Designing a minibinder against a Halobacteria restriction endonuclease

The surface that the binder covered on this target, a restriction endonuclease from Halobacteria (possibly one domain of it), had two parts. A helical stretch displayed a tryptophan and a phenylalanine among charged and polar side chains, and beside it ran a loop rich in acidic residues.

Target sequence: MSATEDGITDLMADYLRDSGINTRTQISISTPGTRNQPDYQIDNGGTYVGEAKWGSKKWQGFAEARDYGNLTGVNGSFLITYPEELKDEGAQSRLTGDVAESVLSGHEFSCAFMREDEDTDIETLEIHEIPEWIQSNIKRETLMGRGLLVAS

Starting binder, 85 residues: LSRRKRPQTPEEAEEYRRLVEYAIREMDKMDEIAEEAKREGSPRGRRRIALIKRAQKRLQRIMLLYAPLEEAERAVEEFYRELGQ

In silico complex, binder last:
């Protein structure tokens, strides 16, 4: 993907970190013989990985995020798509140094947190909703895992 | 619905890859139709959008369950049949 997609991902990761979410980018989680690397890693009682895509690649991103969720050591996966209009607003190198919120505000992001055994909903979120959306889904996954241990 | 069988052999992995490629291609075409229907702004257009959302959800489920490619092809065939009504 273009450097612009990576730039938005870096801005998003900055925003998530400012919101208290331990977010890394430029991650090397791979199996031998693959070149798939998730765009996000979030460590919160487990390992959660995310894929970033432009909205025009939404369905491809959806399939990739699902595949990441199947990797050993991954507790869950998600997709964040970037609206195509961000390309036109000059989300190029000249936006480095801008506050992430000021660049990303006023846009809608199609997001999905992958479900293993049921339909995965695609949600339309504004930037302010994304941190809580991530935390809520991780909390649900954590509670489900603890429930399985307790139900034994 | 809750029963899944991940691909276990190279043949099954290739079949899954073909299913995913097919589904992505068809859902992208459905998105194009949805854009045309939105511009139409009519009861016909709204019906077409509803059919598209239902078909895309069905294709998502087919991929989630690792179903045969033939099931996705039937889903798409049924979608176009309904779209033509």
């Amino acid at each position: 993907m273009s450097a612009t997609e990576d730039g938005i991902t870096d801005l998003m990761a900055d925003y998530l970190r400012d919101s208290g979410i331990n977010t890394r980018t430029q991650i090397s989680i791979s199996t031998p013989g693959t070149r798939n690397q998730p765009d996000y890693q979030i460590d919160n009682g487990g390992t959660y990985v995310g894929e970033a895509k432009w909205g025009s690649k939404k369905w491809q991103g959806f399939a990739e995020a699902r595949d990441y969720g199947n990797l050993t050591g991954v507790n869950g996966s998600f997709l964040i798509t970037y609206p195509e209009e961000l390309k036109d607003e000059g989300a190029q190198s000249r936006l480095t140094g801008d506050v992430a919120e000021s660049v990303l505000s006023g846009h809608e992001f199609s997001c999905a947190f992958m479900r293993e055994d049921e339909d995965t909903d695609i949600e339309t979120l504004e930037i302010h909703e994304i941190p809580e959306w991530i935390q809520s889904n991780i909390k649900r996954e954590t509670l489900m895992g603890r429930g399985l241990l307790v139900a034994s | 619905l809750s029963r899944r069988k991940r691909p276990q052999t190279p043949e099954e992995a290739e079949e899954y890859r073909r299913l995913v490629e097919y589904a992505i291609r068809e859902m992208d075409k459905m998105d194009e139709i949805a854009e045309e229907a939105k511009r139409e702004g009519s009861p016909r257009g709204r019906r077409r959008i509803a059919l598209i959302k239902r078909a895309q959800k069905r294709l998502q489920r087919i991929m989630l369950l690792y179903a045969p490619l033939e099931e996705a092809e039937r889903a798409v065939e049924e979608f176009y049949r309904e779209l033509g009504q």

Every structure and outcome described here was predicted by computation, and none was measured.

In the starting design, the binder surrounded target W59 with I24, M27 and D31 from helix 1 and Q56 and Q60 from helix 2. Binder K57 and R61 formed salt bridges with target D121 and D119, respectively, while binder L64 lay against target R66 and E118. Two binder loop residues, R6 and Y66, reached target N70. Each mutant was made from the best design so far, the incumbent, and compared with it.

(1) K5R/Q60A/L65G was superior to the starting design by the score and became the incumbent. In helix 2, binder Q60 had touched target W59 and F62, whereas the small alanine touched only F62. Binder positions 5 and 65 had no lasting target contact before or after. The binder shifted, and its Y66 lost a hydrogen bond to target N70. A methyl group may have suited the aromatic surface better than a long polar side chain, but the three changes were not separated.

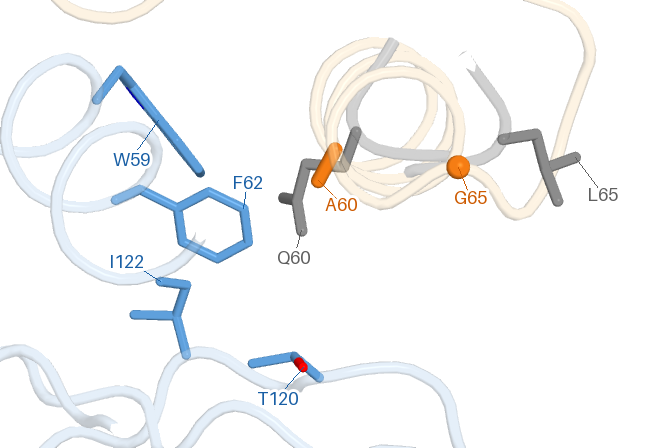
Binder changes Q60A/L65G near target W59, F62, T120 and I122, with old side chains in gray, new ones in orange and target residues in blue. Only one of the repeated predictions is pictured each time, with dashes for its possible hydrogen bonds; some don't hold up in repeat predictions, and the text doesn't count them.

(2) R6P/Y16F/A60M was predicted to destabilize the complex. Proline removed the hydrogen bond from binder R6 to target N70, although binder Y66 regained its own, and the grazing contact of binder Y16 with target R66 disappeared. Methionine reached beyond target F62 to W59 and I122. Either the lost contacts or crowding at binder position 60 could have been responsible.

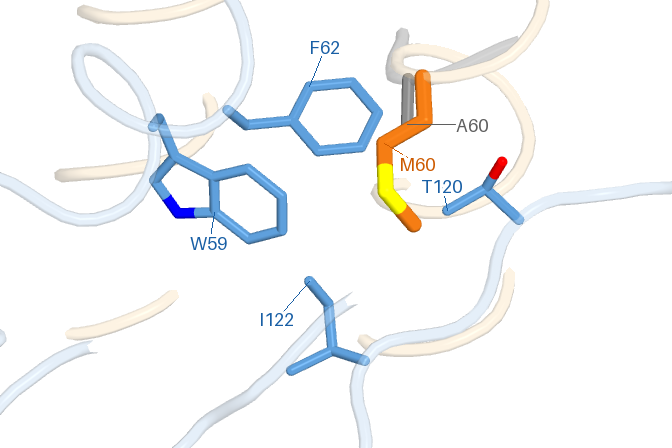
Binder change A60M beside target W59, F62, T120 and I122.

(3) M30Q left the score about level and was not kept. Neither side chain at this helix 1 position engaged the target. Binder Y66 recovered its hydrogen bond to target N70, with no evident benefit.

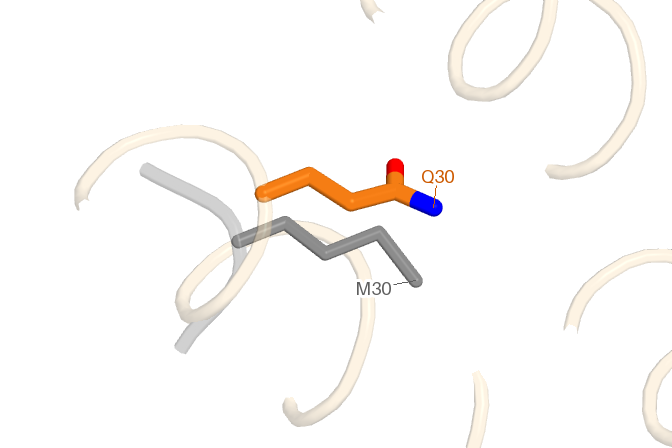
Binder change M30Q, with no target residue near enough to draw.

(4) D31N was far inferior by the score. The aspartate in binder helix 1 had formed a hydrogen bond with target W59, and with asparagine the binder could not be placed reliably. Since the two side chains are almost the same size, the result suggested a need for the charged carboxylate, a strong acceptor for the indole NH of tryptophan.

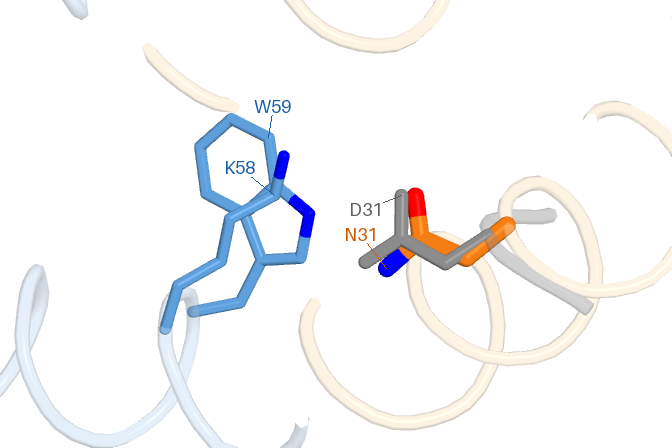
Binder change D31N beside target K58 and W59.

(5) A23L was predicted to stabilize the complex and was carried forward. Neither alanine nor leucine held a contact with the target, so the interface offered no explanation. The larger side chain may have improved packing within the binder, steadying helix 1 next to I24.

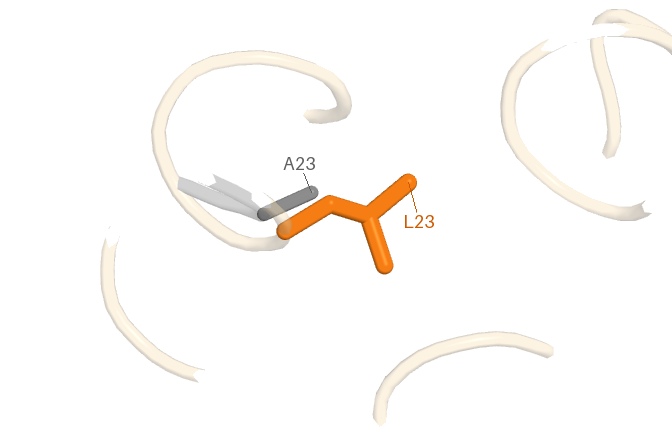
Binder change A23L, with no target residue within drawing range.

(6) With M27F, the prediction was a strongly destabilized complex. The methionine in binder helix 1 had rested against target W59, and the mutant had no dependable binding arrangement. Both residues are hydrophobic, but a flexible methionine can mould itself to a tryptophan, where a rigid ring probably did not fit.

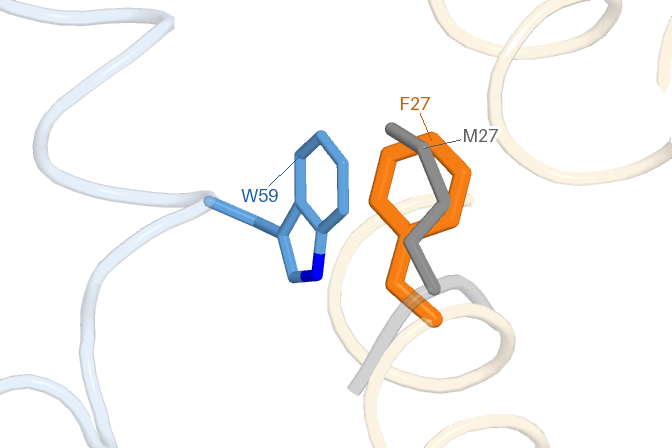
Binder change M27F next to target W59.

(7) E35D made no appreciable difference to the score, and the incumbent stayed. Shortening this acidic side chain in helix 1 left it still without a target partner. Hydrogen bonds appeared from binder R6 to target N70 and from binder Y66 to target R66, but brought no clear advantage.

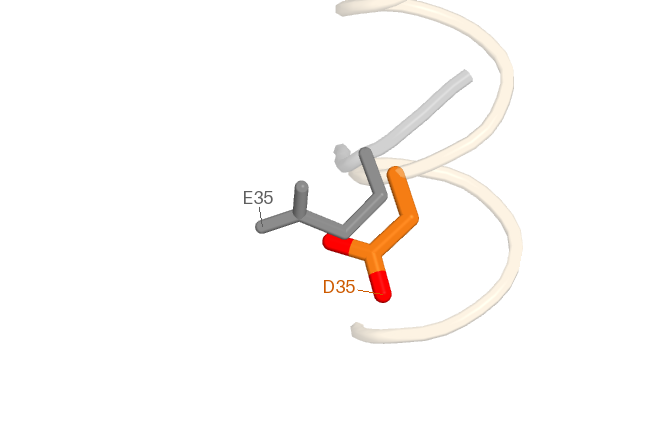
Binder change E35D, with no target residue close enough to show.

(8) By the score, A60F was far inferior to the incumbent. Where alanine had touched only target F62, the ring also met W59 and I122. Binder L64 gained a contact with target T120, but binder D31 lost the salt bridge to target K58 that it had in the incumbent. This single change suggested that bulk at binder position 60 disturbed the fit around the target's aromatic residues, even while adding contacts.

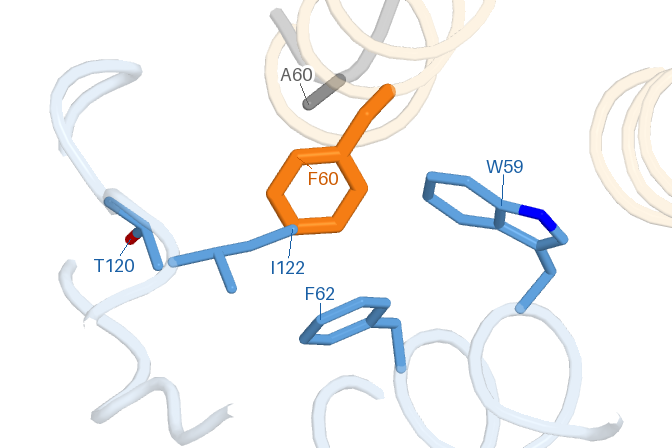
Binder change A60F among target W59, F62, T120 and I122.

(9) D31W was predicted to destabilize the complex severely. Binder D31 had both paired with target K58 and accepted a hydrogen bond from target W59. Tryptophan could replace neither interaction, and no trustworthy placement emerged. Together with D31N, this pointed to a requirement for negative charge at this spot.

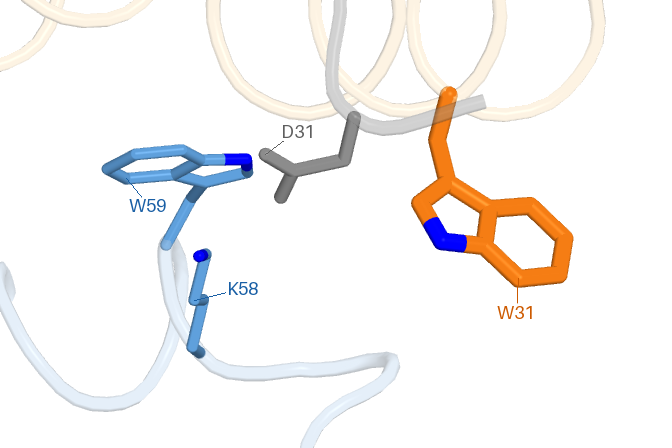
Binder change D31W beside target K58 and W59.

(10) I24T/A60V/L64F proved inferior by the score. The smaller, more polar threonine in binder helix 1 kept contact with target W59 but lost target Q60. Valine added target W59 to its F62 contact, as the other residues larger than alanine had done there. Binder F64 lay against target F62 and R66 as leucine had, and both its backbone and binder Y66 gained hydrogen bonds to that arginine. Lost hydrophobic packing or added bulk may have outweighed these gains, though no single change could be blamed.

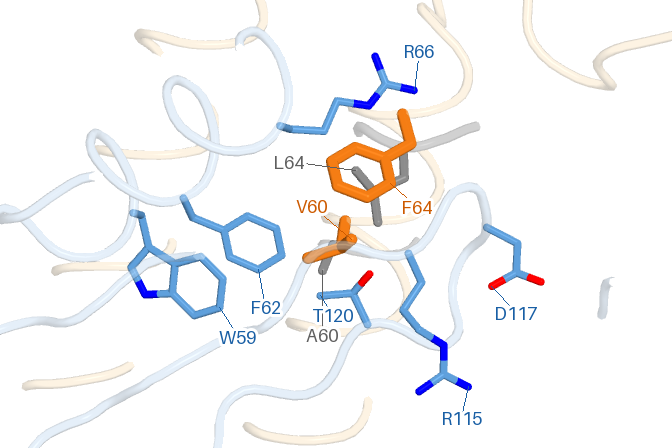
Binder changes A60V/L64F with target residues including W59, F62 and R66.

(11) Y16D was superior by the score and became the new incumbent. The tyrosine in binder helix 1 had lacked a persistent partner, whereas aspartate formed a salt bridge with target R66. The backbone of binder M63 also gained a hydrogen bond to that arginine, and binder Y66 bonded to the backbone of target R115 and E116. The new charge pair plausibly held the long arginine side chain where helix 2 could engage it too.

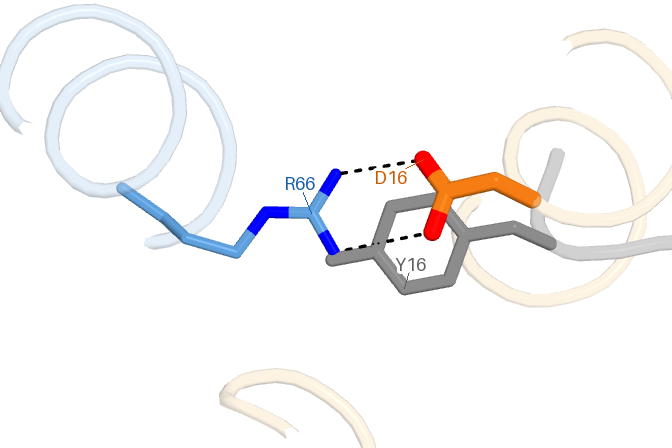
Binder change Y16D beside target R66.

(12) M30Q, now made on a binder carrying L23 and D16, again scored about the same as the incumbent and was not retained. The position still made no sustained target contact, which was consistent with its accepting either a hydrophobic or a polar side chain.

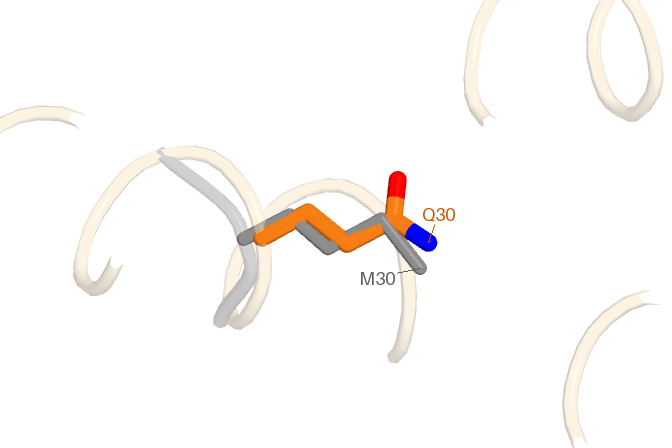
Binder change M30Q, with no target residue near enough to appear.

(13) Y80W was predicted neither to stabilize nor to destabilize the complex appreciably, so tyrosine remained. This change exchanged one aromatic residue for a larger one in binder helix 3, and neither engaged the target.

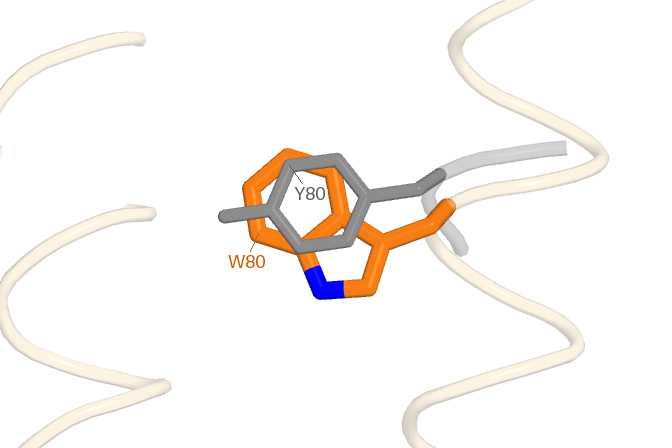
Binder change Y80W, with no target residue in drawing range.

(14) G45A roughly tied with the incumbent by the score and was set aside. Alanine generally favors a helix more than glycine does, but at this helix 2 position, which had no regular target contact, no such benefit showed.

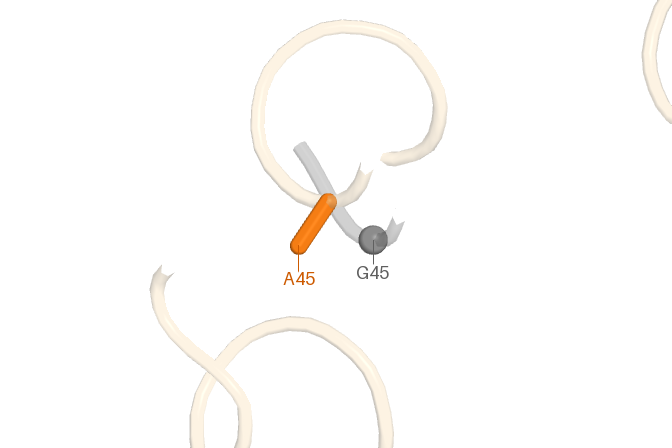
Binder change G45A, with no target residue close enough to draw.

(15) The score was essentially unchanged by I24V, and isoleucine stayed. Valine preserved the packing of binder helix 1 against target W59 and Q60, while binder Y66 gained a hydrogen bond to the backbone of target D117. The similarly sized threonine had lost the target Q60 contact, hinting that nonpolar character mattered more than length, although that mutant carried other changes.

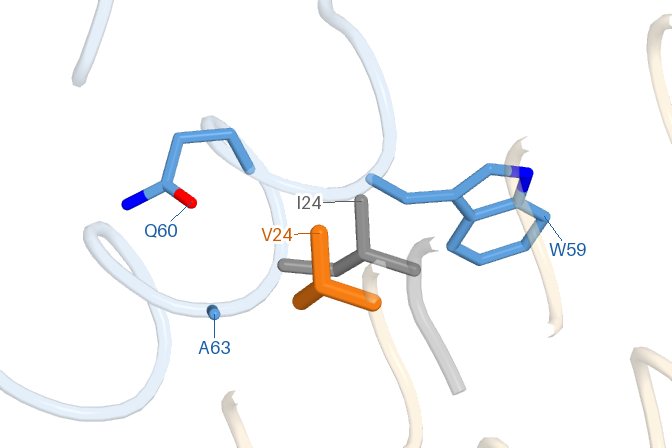
Binder change I24V near target W59, Q60 and A63.

(16) E35D/I62M/L64Q was predicted to stabilize the complex, and all three changes were kept. Binder L64 in helix 2 had lain against target F62 and R66. Glutamine kept the F62 contact, met target M114, and formed hydrogen bonds with target T120 and the backbone of target R115. The binder shifted, and its Y66 traded bonds to the backbone of target R115 and E116 for packing against target R66 and a hydrogen bond to target N70. Binder positions 35 and 62 had no steady partners on the target, and E35D alone had earlier been neutral. An amide suited to the polar loop was therefore a likely explanation, but L64Q was never tested alone.

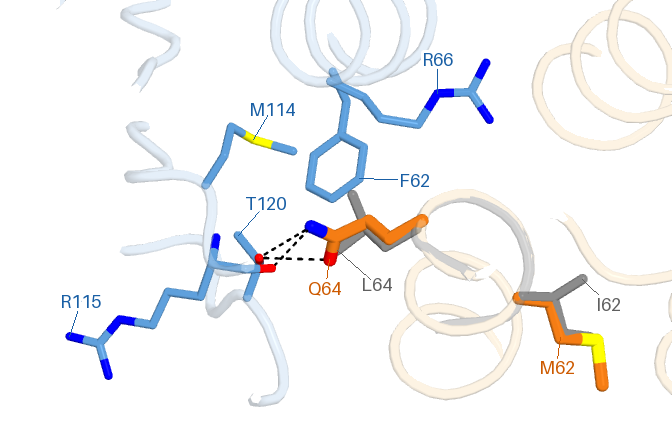
Binder changes I62M/L64Q with target F62, R66, M114, R115 and T120.

(17) I24E/K57Y/R61L came out far inferior by the score, and its position on the target could not be predicted with confidence. Glutamate put a charge where binder I24 had packed against target W59 and Q60. In helix 2, binder K57 and R61 had both touched target D119, the arginine through a salt bridge, and both positive charges were removed. Disrupting either the hydrophobic patch or the pairing with the acidic loop could have caused the loss.

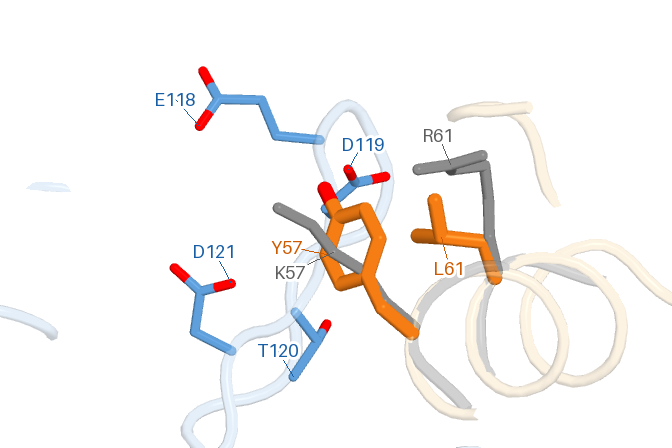
Binder changes K57Y/R61L laid onto the incumbent's pose, near target E118, D119, T120 and D121.

The best design overall was mutant 16, which carried K5R/Y16D/A23L/E35D/Q60A/I62M/L64Q/L65G. It was far superior to the start by the score, and its interface was predicted with confidence.

Final binder: LSRRRRPQTPEEAEEDRRLVEYLIREMDKMDEIADEAKREGSPRGRRRIALIKRAQKRLARMMQGYAPLEEAERAVEEFYRELGQ

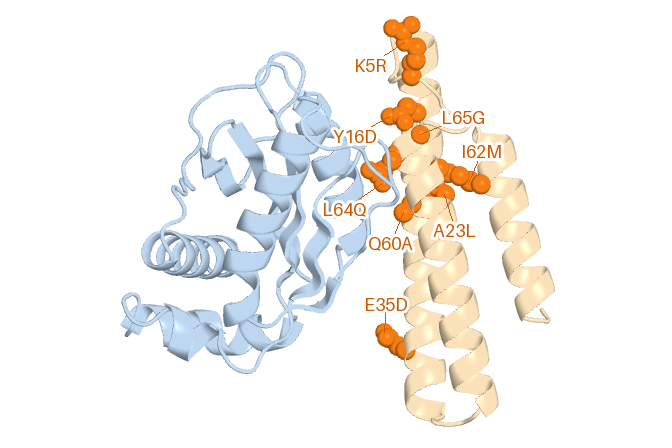
The whole final complex, with the target in pale blue, the binder in pale orange and side chains that differ from the start as orange spheres.

The predictions favored a binder that enclosed target W59 with an aliphatic residue at position 24 (isoleucine or valine), a flexible methionine at 27 and an aspartate at 31 that also paired with target K58. Binder Q56 completed this group but was never varied. Against target F62, they favored a small alanine at binder position 60.

Around this aromatic center, the predictions favored complementary polar groups. Binder D16 paired with target R66, despite lying near the like charge of target D67. Binder R6 and Y66 held target N70, Q64 bonded to the target's loop, and the basic K57 and R61 faced target D119, although the support for these came only from modelled contacts and combined changes. The clearest things to avoid were phenylalanine at binder position 27 or 60 and loss of the carboxylate at 31. Charging position 24 while removing the positive charges at 57 and 61 was also strongly disfavored.